The target is a BrnT family toxin from Pseudomonadota, or possibly one domain of it: MSDPDYEWDAAKAKQNLAKHGVPFETVTGFDWRTAIEAEDTRYDYGETRMQALGKIDGRYHVLVYAWRGDRIRVISLRKANRREIP

The starting design is a 92-residue minibinder: SVKALLRRVFQRMYEAAKKQPGVVISIIKRAAIYFGKQGQGKIKKLLKELLKKVEEGKFTEEVAEEEAQKFIENLSPKELAEVTEFLALNFQ

Predicted complex (target, then binder):
Amino acid sequence: MSDPDYEWDAAKAKQNLAKHGVPFETVTGFDWRTAIEAEDTRYDYGETRMQALGKIDGRYHVLVYAWRGDRIRVISLRKANRREIP
Amino acid sequence: SVKALLRRVFQRMYEAAKKQPGVVISIIKRAAIYFGKQGQGKIKKLLKELLKKVEEGKFTEEVAEEEAQKFIENLSPKELAEVTEFLALNFQ
Repeated sequence: MSDPDYEWDAAKAKQNLAKHGVPFETVTGFDWRTAIEAEDTRYDYGETRMQALGKIDGRYHVLVYAWRGDRIRVISLRKANRREIP
Repeated sequence: SVKALLRRVFQRMYEAAKKQPGVVISIIKRAAIYFGKQGQGKIKKLLKELLKKVEEGKFTEEVAEEEAQKFIENLSPKELAEVTEFLALNFQ
């Protein structure tokens, strides 16, 4: 296992599942090798947040995350819209 | 050559860091974790030193060239090829 380890808040995972239909647990399948990243500058979060567009099980997803030491804190995970797909 | 590609990757890294340093920081962090888990301690050490320069805002074009040279001077041909391949995929 050469990818970073993941962590998340259980309440946020529940909210994300209700809102987007995607369990945070599926993030372990996120393909970083072909992911496209950008800084998430939509708000001043008081920390650096990242967006990554990448595949889980062959389907593009948008992962919003922040670093916590050597771990990735999952903030949001959803399927990508058609317009977001390269 | 691998050395020439690595120098180009570091130049691209410098250019990317001017626009979105968070992206560069994230890629270097993932690289350090990847190579650390592979038992490649020299690569991990060089990546962590590079990361510090980017995080401190001291990643000038001259520093990028110096950091590339450090990788070239301190890694075996196999190690250099492996880290160059990883970074090249992320800094196109």

The binder lays its second helix across a set of target strands carrying Glu37, Glu39, Met50, Tyr65 and Trp67. The same helix reaches target loops around Trp32 and the acidic Asp3 and Asp5. All structures and outcomes here are computed predictions, and experiments could tell a different story.

## Step 1: Tyr34 and Lys37

What do Y34W and K37Q, both in helix 2, do to the starting design?

Result: The pair is predicted to be very harmful. Binder Trp34 leaves target Ser2 for Asp31, Trp32 and Arg33, while neutral Gln37 gives up the lysine's salt bridge to target Asp5. The binder shifts, and its Gln20 and Gly22 lose their hydrogen bonds to target Glu39. The start remains the running best.

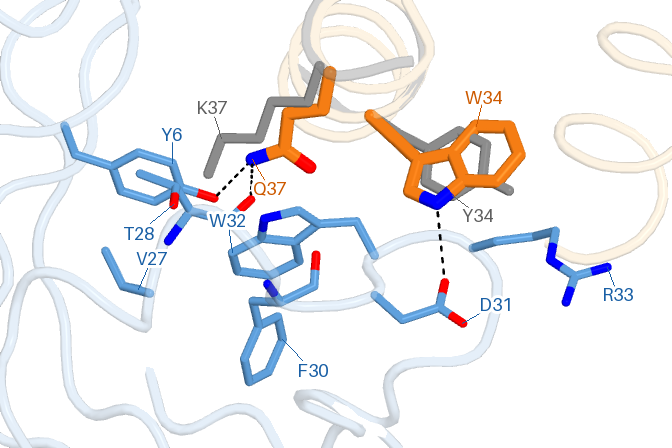
K37Q and Y34W near target Tyr6, Asp31, Trp32 and Arg33, with the old binder laid onto the new pose (old side chains gray, new ones orange, target residues blue). These views use one predicted model apiece and draw its polar contacts as dashes; the discussion ignores those that don't recur across predictions.

## Step 2: Gly22 and Val23

How does the design respond to G22S and V23I, early in helix 2?

Result: It ranks far worse. Binder Val23 rests against target Glu37, Ala38 and Met50, whereas the larger Ile23 meets only Glu39. Ser22 hydrogen-bonds to target Glu39, as the glycine backbone did, but the pose moves. There may be little room here for extra atoms.

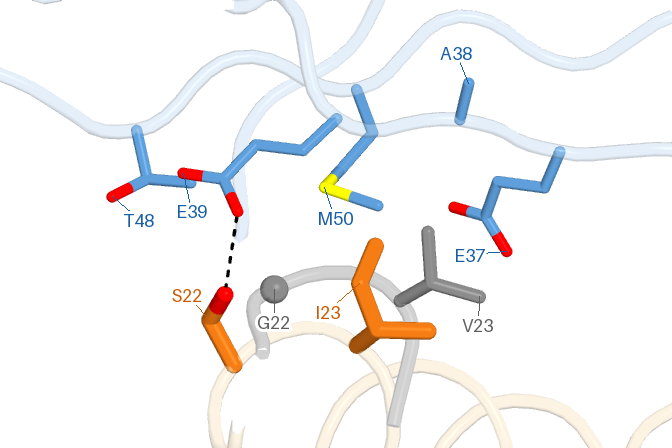
V23I and G22S beside target Glu37, Ala38, Glu39 and Met50.

## Step 3: Arg30 and Asn90

What happens with R30S in helix 2 and N90R in helix 5?

Result: These swaps are predicted to improve binding, and both enter the running best. Binder Arg30 formed a salt bridge with target Glu37 and touched Pro4, Trp32 and Trp67. The small Ser30 keeps the Trp32 contact and hydrogen-bonds to Glu37.

Binder Asn90 had no lasting contact, but Arg90 takes over the salt bridge and hydrogen-bonds to the backbone of target Trp32 and Ala35. The pose adjusts, and helix 5 gains an anchor. The swaps may cooperate, with serine making room for the incoming arginine.

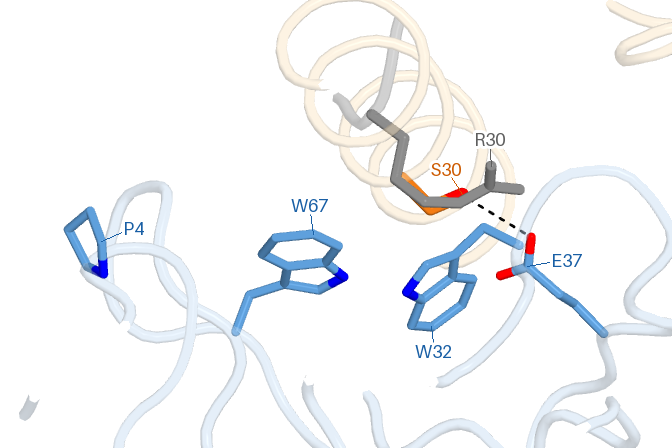
R30S among target Pro4, Trp32, Glu37 and Trp67.

## Step 4: Lys29 and Arg90

What is the effect of K29N with R90P?

Result: The variant ranks far worse, and the model cannot place it reliably. In the running best, binder Lys29 lies along target Trp67 and hydrogen-bonds to the Gly69 backbone, a long reach for asparagine. Proline offers neither the charge nor the hydrogen bonds of Arg90, and may disturb helix 5.

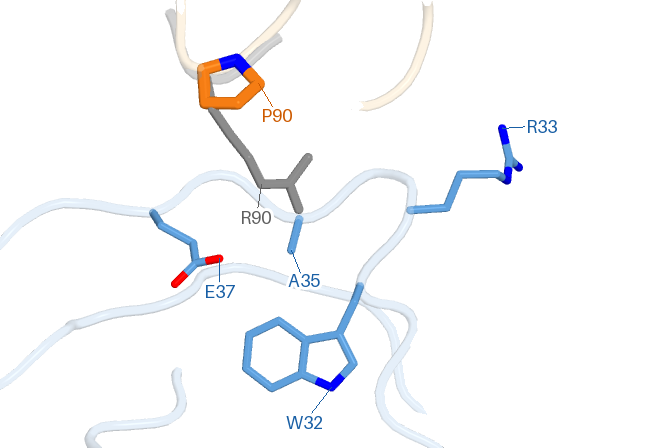
R90P near target Trp32, Arg33, Ala35 and Glu37.

## Step 5: Lys37 and Arg90

How do K37Q and R90L fare?

Result: They are predicted to impair binding severely, leaving no dependable pose. Binder Lys37 pairs with target Asp3 and Asp5, and binder Arg90 with target Glu37. Two neutral replacements remove both positive charges, which probably matters on such an acidic surface.

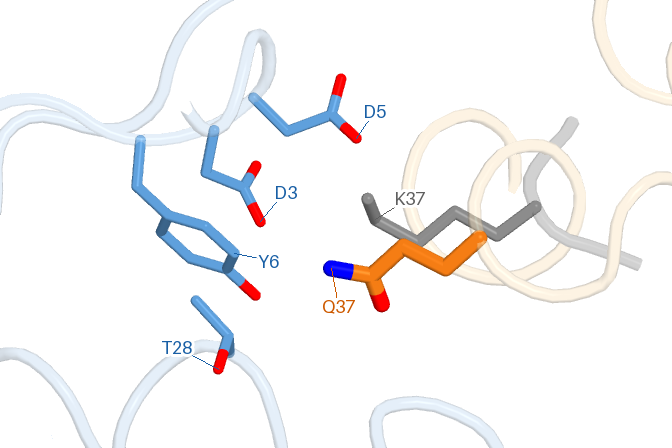
K37Q near target Asp3, Asp5, Tyr6 and Thr28.

## Step 6: Lys29 and Arg90

What about K29Q together with R90Y?

Result: This combination ranks far worse, with the binder's placement uncertain. Glutamine and tyrosine can both donate hydrogen bonds, but Gln29 is shorter than the lysine that reaches target Gly69, and Tyr90 cannot form a salt bridge with target Glu37. Either loss could contribute.

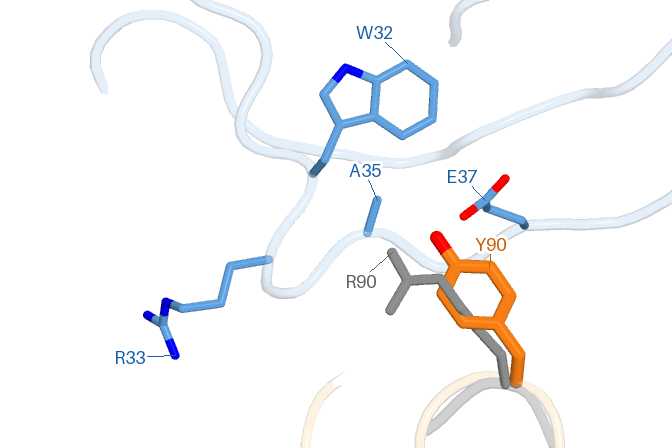
R90Y near target Trp32, Ala35 and Glu37, with the variant laid onto the earlier design's pose.

## Step 7: Ser26 and Arg90

Where do S26A and R90I leave the design?

Result: A large loss of binding is predicted, and no convincing pose emerges. Binder Ser26, in helix 2, sits against target Met50 and hydrogen-bonds to Tyr65 and Trp67. Alanine lacks its hydroxyl, and isoleucine cannot supply the polar bonds of Arg90, so two polar anchors go at once.

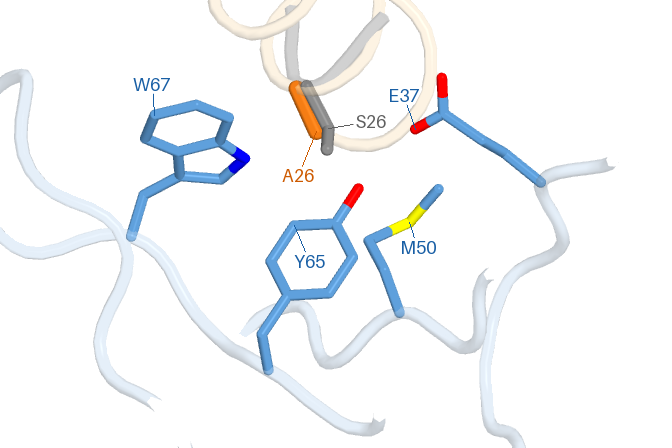
S26A near target Met50, Tyr65 and Trp67, with the variant laid onto the earlier design's pose.

## Step 8: Val9 and Ile27

What comes of V9I in helix 1 and I27Y in helix 2?

Result: The pair is predicted to be helpful, and both swaps join the running best. Binder Ile27 only grazed target Glu37. Tyr27 lies against Glu37 and Met50 and hydrogen-bonds to the Glu37 backbone, as suits a broad ring tipped with a hydroxyl. Binder Arg90 loses its bond to target Ala35.

Position 9 stays off the interface, so tyrosine is the likelier source of the gain, though neither swap is tested alone.

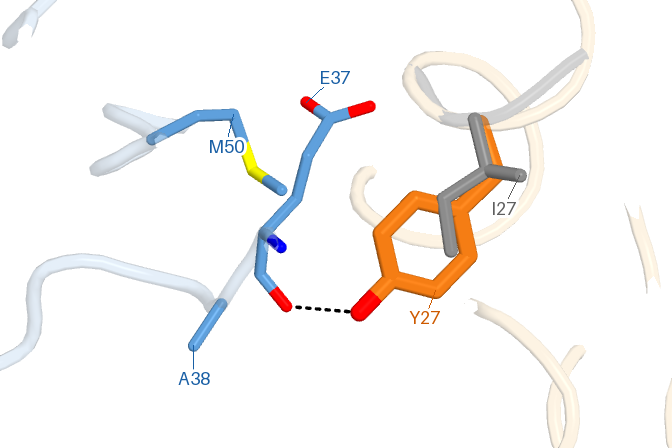
I27Y beside target Glu37, Ala38 and Met50.

## Step 9: Ser26 and Lys29

How does helix 2 take S26P and K29R?

Result: The design ranks far worse and has no trustworthy pose. Proline removes the hydroxyl that bonds to target Tyr65 and Trp67, and tends to kink a helix. Arg29 keeps the lysine's charge, which makes proline the stronger suspect, although arginine is not cleared.

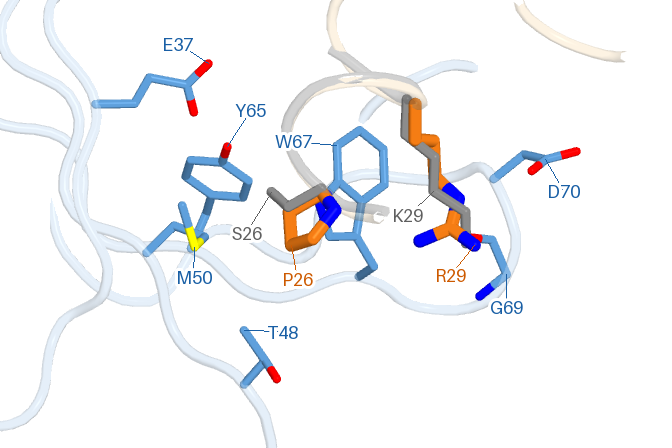
S26P and K29R near target Met50, Tyr65, Trp67 and Gly69, with the variant laid onto the earlier design's pose.

## Step 10: Gln20 and Ser30

What follows from Q20K, in the loop before helix 2, and S30R?

Result: Together they are predicted to impair binding. Binder Lys20 turns a hydrogen bond with target Glu39 into a salt bridge. The restored Arg30, however, touches target Trp32 without bonding to Glu37, and binder Ser26 loses its bond to target Tyr65. With Arg90 already at Glu37, a second arginine may crowd the site.

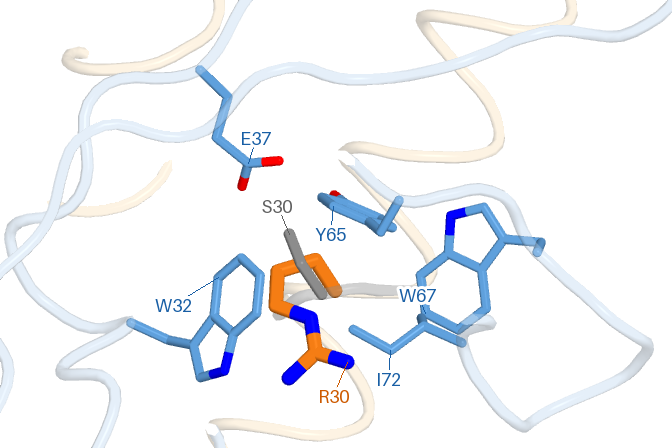
S30R near target Trp32, Glu37, Tyr65 and Trp67.

## Step 11: Lys29 and Arg90

What do K29M and R90K change?

Result: The variant ranks worse. Binder Lys90 preserves the salt bridge to target Glu37 and bonds to the Trp32 and Ala35 backbone. Met29 spreads over target Trp67, Asp70, Arg71 and Ile72 but drops the bond to Gly69, and binder Val23 and Ser26 lose contacts too. This is the first replacement of Arg90 to retain a pose, suggesting that positive charge matters there.

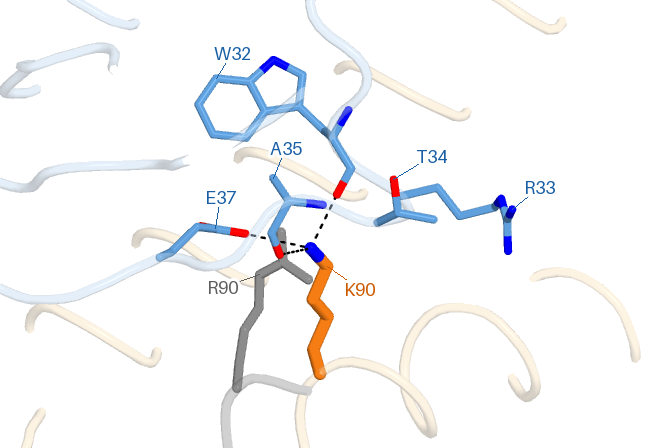
R90K near target Trp32, Arg33, Ala35 and Glu37.

## Step 12: Lys45 and Lys70

What difference do K45Q in helix 3 and K70L in helix 4 make?

Result: They are predicted to be harmless, ranking about level, and are not carried forward. Neither binder position holds a contact with the target, before or after. Lysines away from the interface seem dispensable for predicted binding.

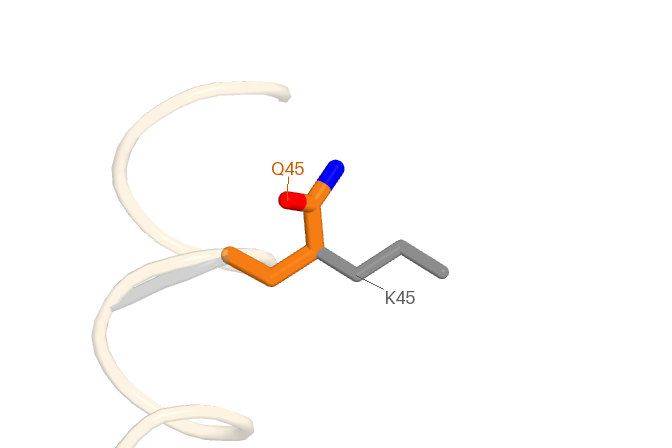
K45Q, with no target residue close enough to be drawn.

## Step 13: Tyr27 and Leu89

How do Y27E and, in helix 5, L89I affect the interface?

Result: The prediction is that they are very harmful. Binder Glu27 loses the tyrosine's backbone hydrogen bond and Met50 contact, and puts a negative charge near target Glu37. Binder Leu89 leaned on target Thr34, which the differently branched Ile89 only brushes. Both changes plausibly loosen the fit.

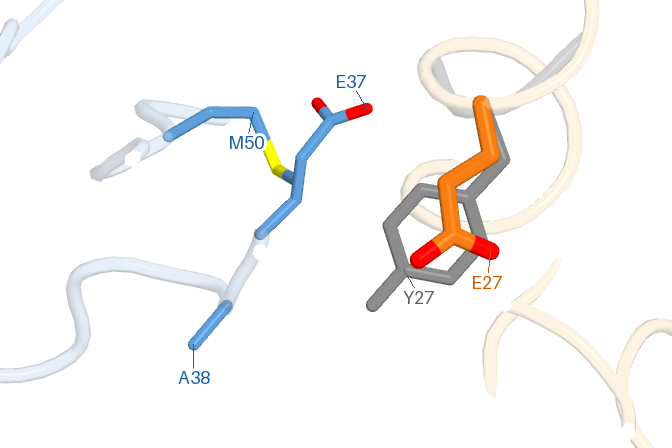
Y27E beside target Glu37, Ala38 and Met50.

## Step 14: Val23 and Lys37

What happens under V23T and K37F?

Result: Binding is predicted to suffer heavily, and the model finds no reliable placement. Threonine has valine's shape but brings a hydroxyl to the spot facing target Met50. Phenylalanine offers no charge to target Asp3 and Asp5, and its ring is a poor match for their carboxylates.

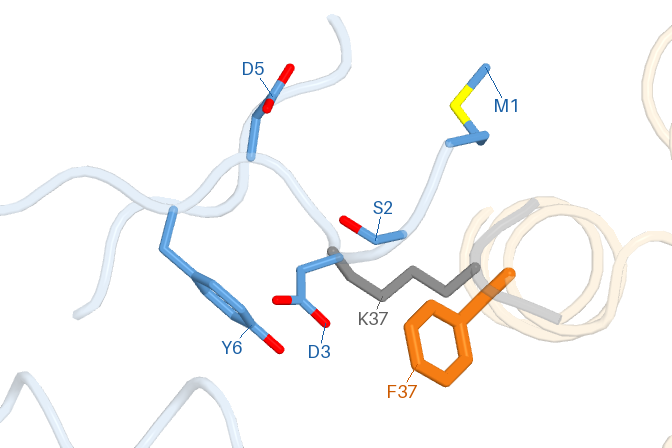
K37F near target Ser2, Asp3, Asp5 and Tyr6.

## Step 15: Gln20 and Glu85

What is the outcome of Q20A with E85K in helix 5?

Result: The ranking is essentially unchanged, and the running best stands. Binder Ala20 gives up the hydrogen bond to target Glu39. Glu85 was only on the fringe of target Arg33, and Lys85 puts a like charge nearby. Neither has an evident cost, so both positions look peripheral.

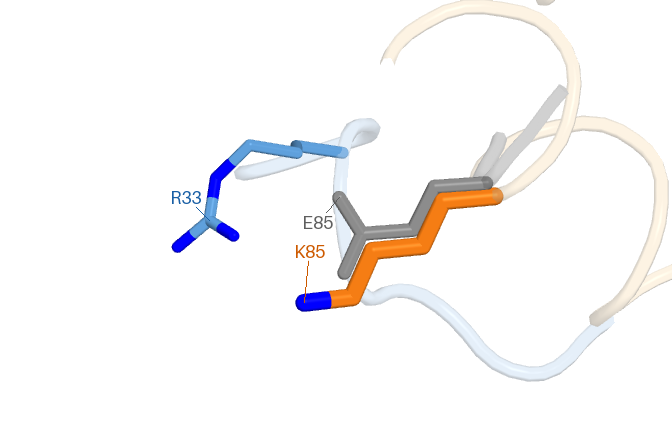
E85K near target Arg33.

## Step 16: Gln20 and Lys37

How does the design handle Q20Y and K37R?

Result: The swaps are predicted to be harmless but bring no gain, and are not kept. Binder Tyr20 loses contact with target Glu39. Arg37 maintains both salt bridges, to target Asp3 and Asp5, and adds a hydrogen bond to the Thr28 backbone. Either long, positive side chain appears to serve here.

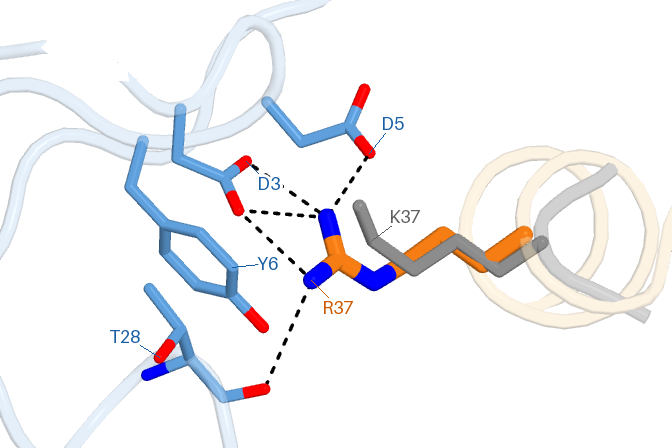
K37R near target Asp3, Asp5, Tyr6 and Thr28.

## Step 17: Val23 and Lys37

What do V23T and K37A do in combination?

Result: They rank worse than the running best. Binder Thr23 hydrogen-bonds to target Glu39 but leaves Met50, and Ala37 falls short of the aspartates. The binder also loses its links from Ser26 to target Tyr65 and from Leu89 to target Thr34. Thr23 is shared with step 14, so the steeper fall there points to Phe37 being more disruptive than Ala37.

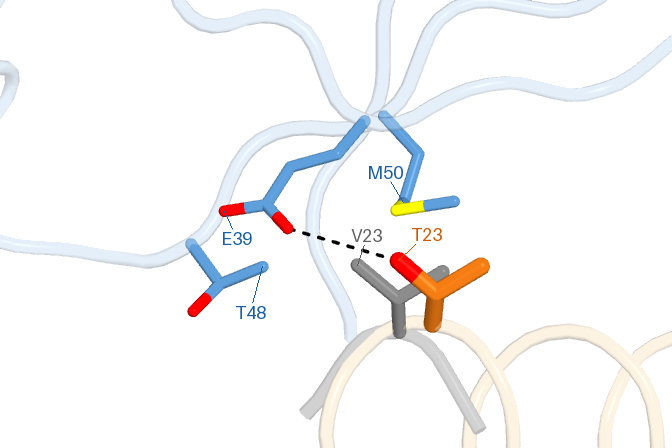
V23T beside target Glu39, Thr48 and Met50.

## Step 18: Gln20 and Val23

Where does Q20Y with V23H land?

Result: It ranks far worse. Tyr20 was tolerated in step 16, so histidine is the likely cause. Binder His23 hydrogen-bonds to target Glu39 but lacks valine's contact with Met50. Binder Tyr27 also loses Met50, and Ser26 its bond to target Tyr65. Extra backbone bonds from binder Arg90 do not appear to compensate.

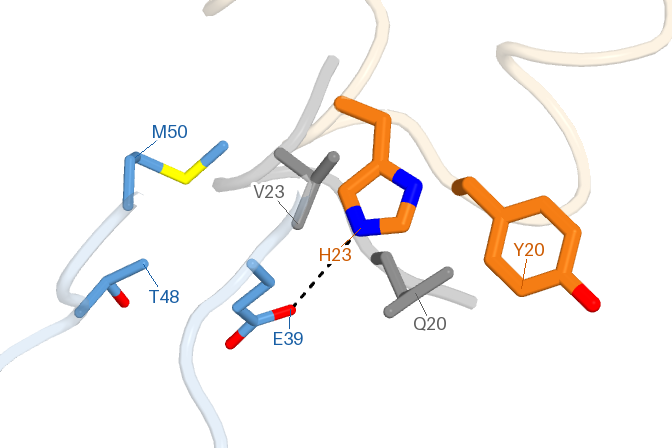
V23H and Q20Y near target Glu39, Thr48 and Met50.

## Step 19: Glu85 and Arg90

What is the effect of E85I and R90D in helix 5?

Result: They are predicted to impair binding sharply, with no credible pose. Binder Asp90 replaces the salt-bridge partner of target Glu37 with a charge that would repel it. Position 85 lies at the edge and tolerated lysine in step 15, so the charge reversal is the more probable cause.

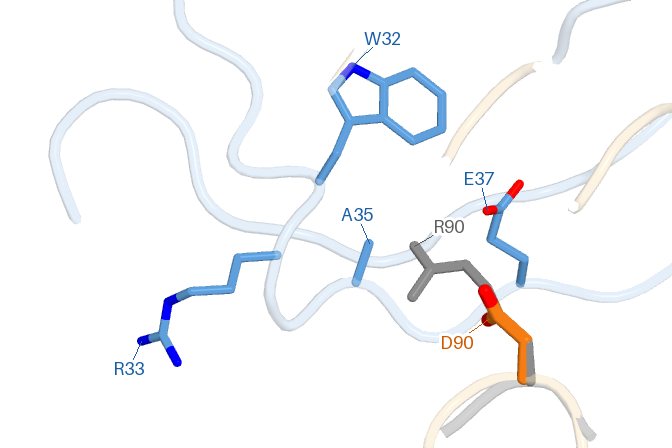
R90D near target Trp32, Ala35 and Glu37, with the variant laid onto the earlier design's pose.

## What this target wants

The overall best is the design from step 8, carrying V9I, I27Y, R30S and N90R. It ranks far better than the start, and its interface is predicted with confidence.

Its sequence is: SVKALLRRIFQRMYEAAKKQPGVVISYIKSAAIYFGKQGQGKIKKLLKELLKKVEEGKFTEEVAEEEAQKFIENLSPKELAEVTEFLALRFQ

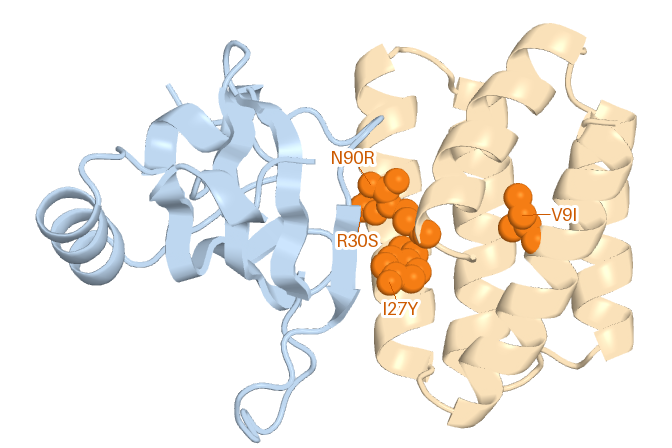
The whole final complex, with the target pale blue, the binder pale orange and the side chains that differ from the start as orange spheres.

Because swaps come in pairs, preferences at single positions are inferences. The predictions favor positive charges placed at the target's acids: arginine at binder position 90 for Glu37, and lysine or arginine at binder position 37 for Asp3 and Asp5.

Along helix 2, they favor a compact, nonpolar Val23 and an aromatic Tyr27 against target Met50. Small hydroxyl side chains suit binder position 26, facing target Tyr65 and Trp67, and position 30, facing target Trp32 and Glu37. Binder Lys29 spans target Trp67 and Gly69.

Binder Ile33, Tyr34, Phe86 and Leu89 supply further packing, and binder Lys48 pairs with target Asp70, though these are little tested or untested. Binder positions 20, 45, 70 and 85 look forgiving.

The predictions argue against neutralizing binder positions 37 or 90, placing acids near target Glu37, putting proline in the contacting helices, and making position 23 larger or more polar.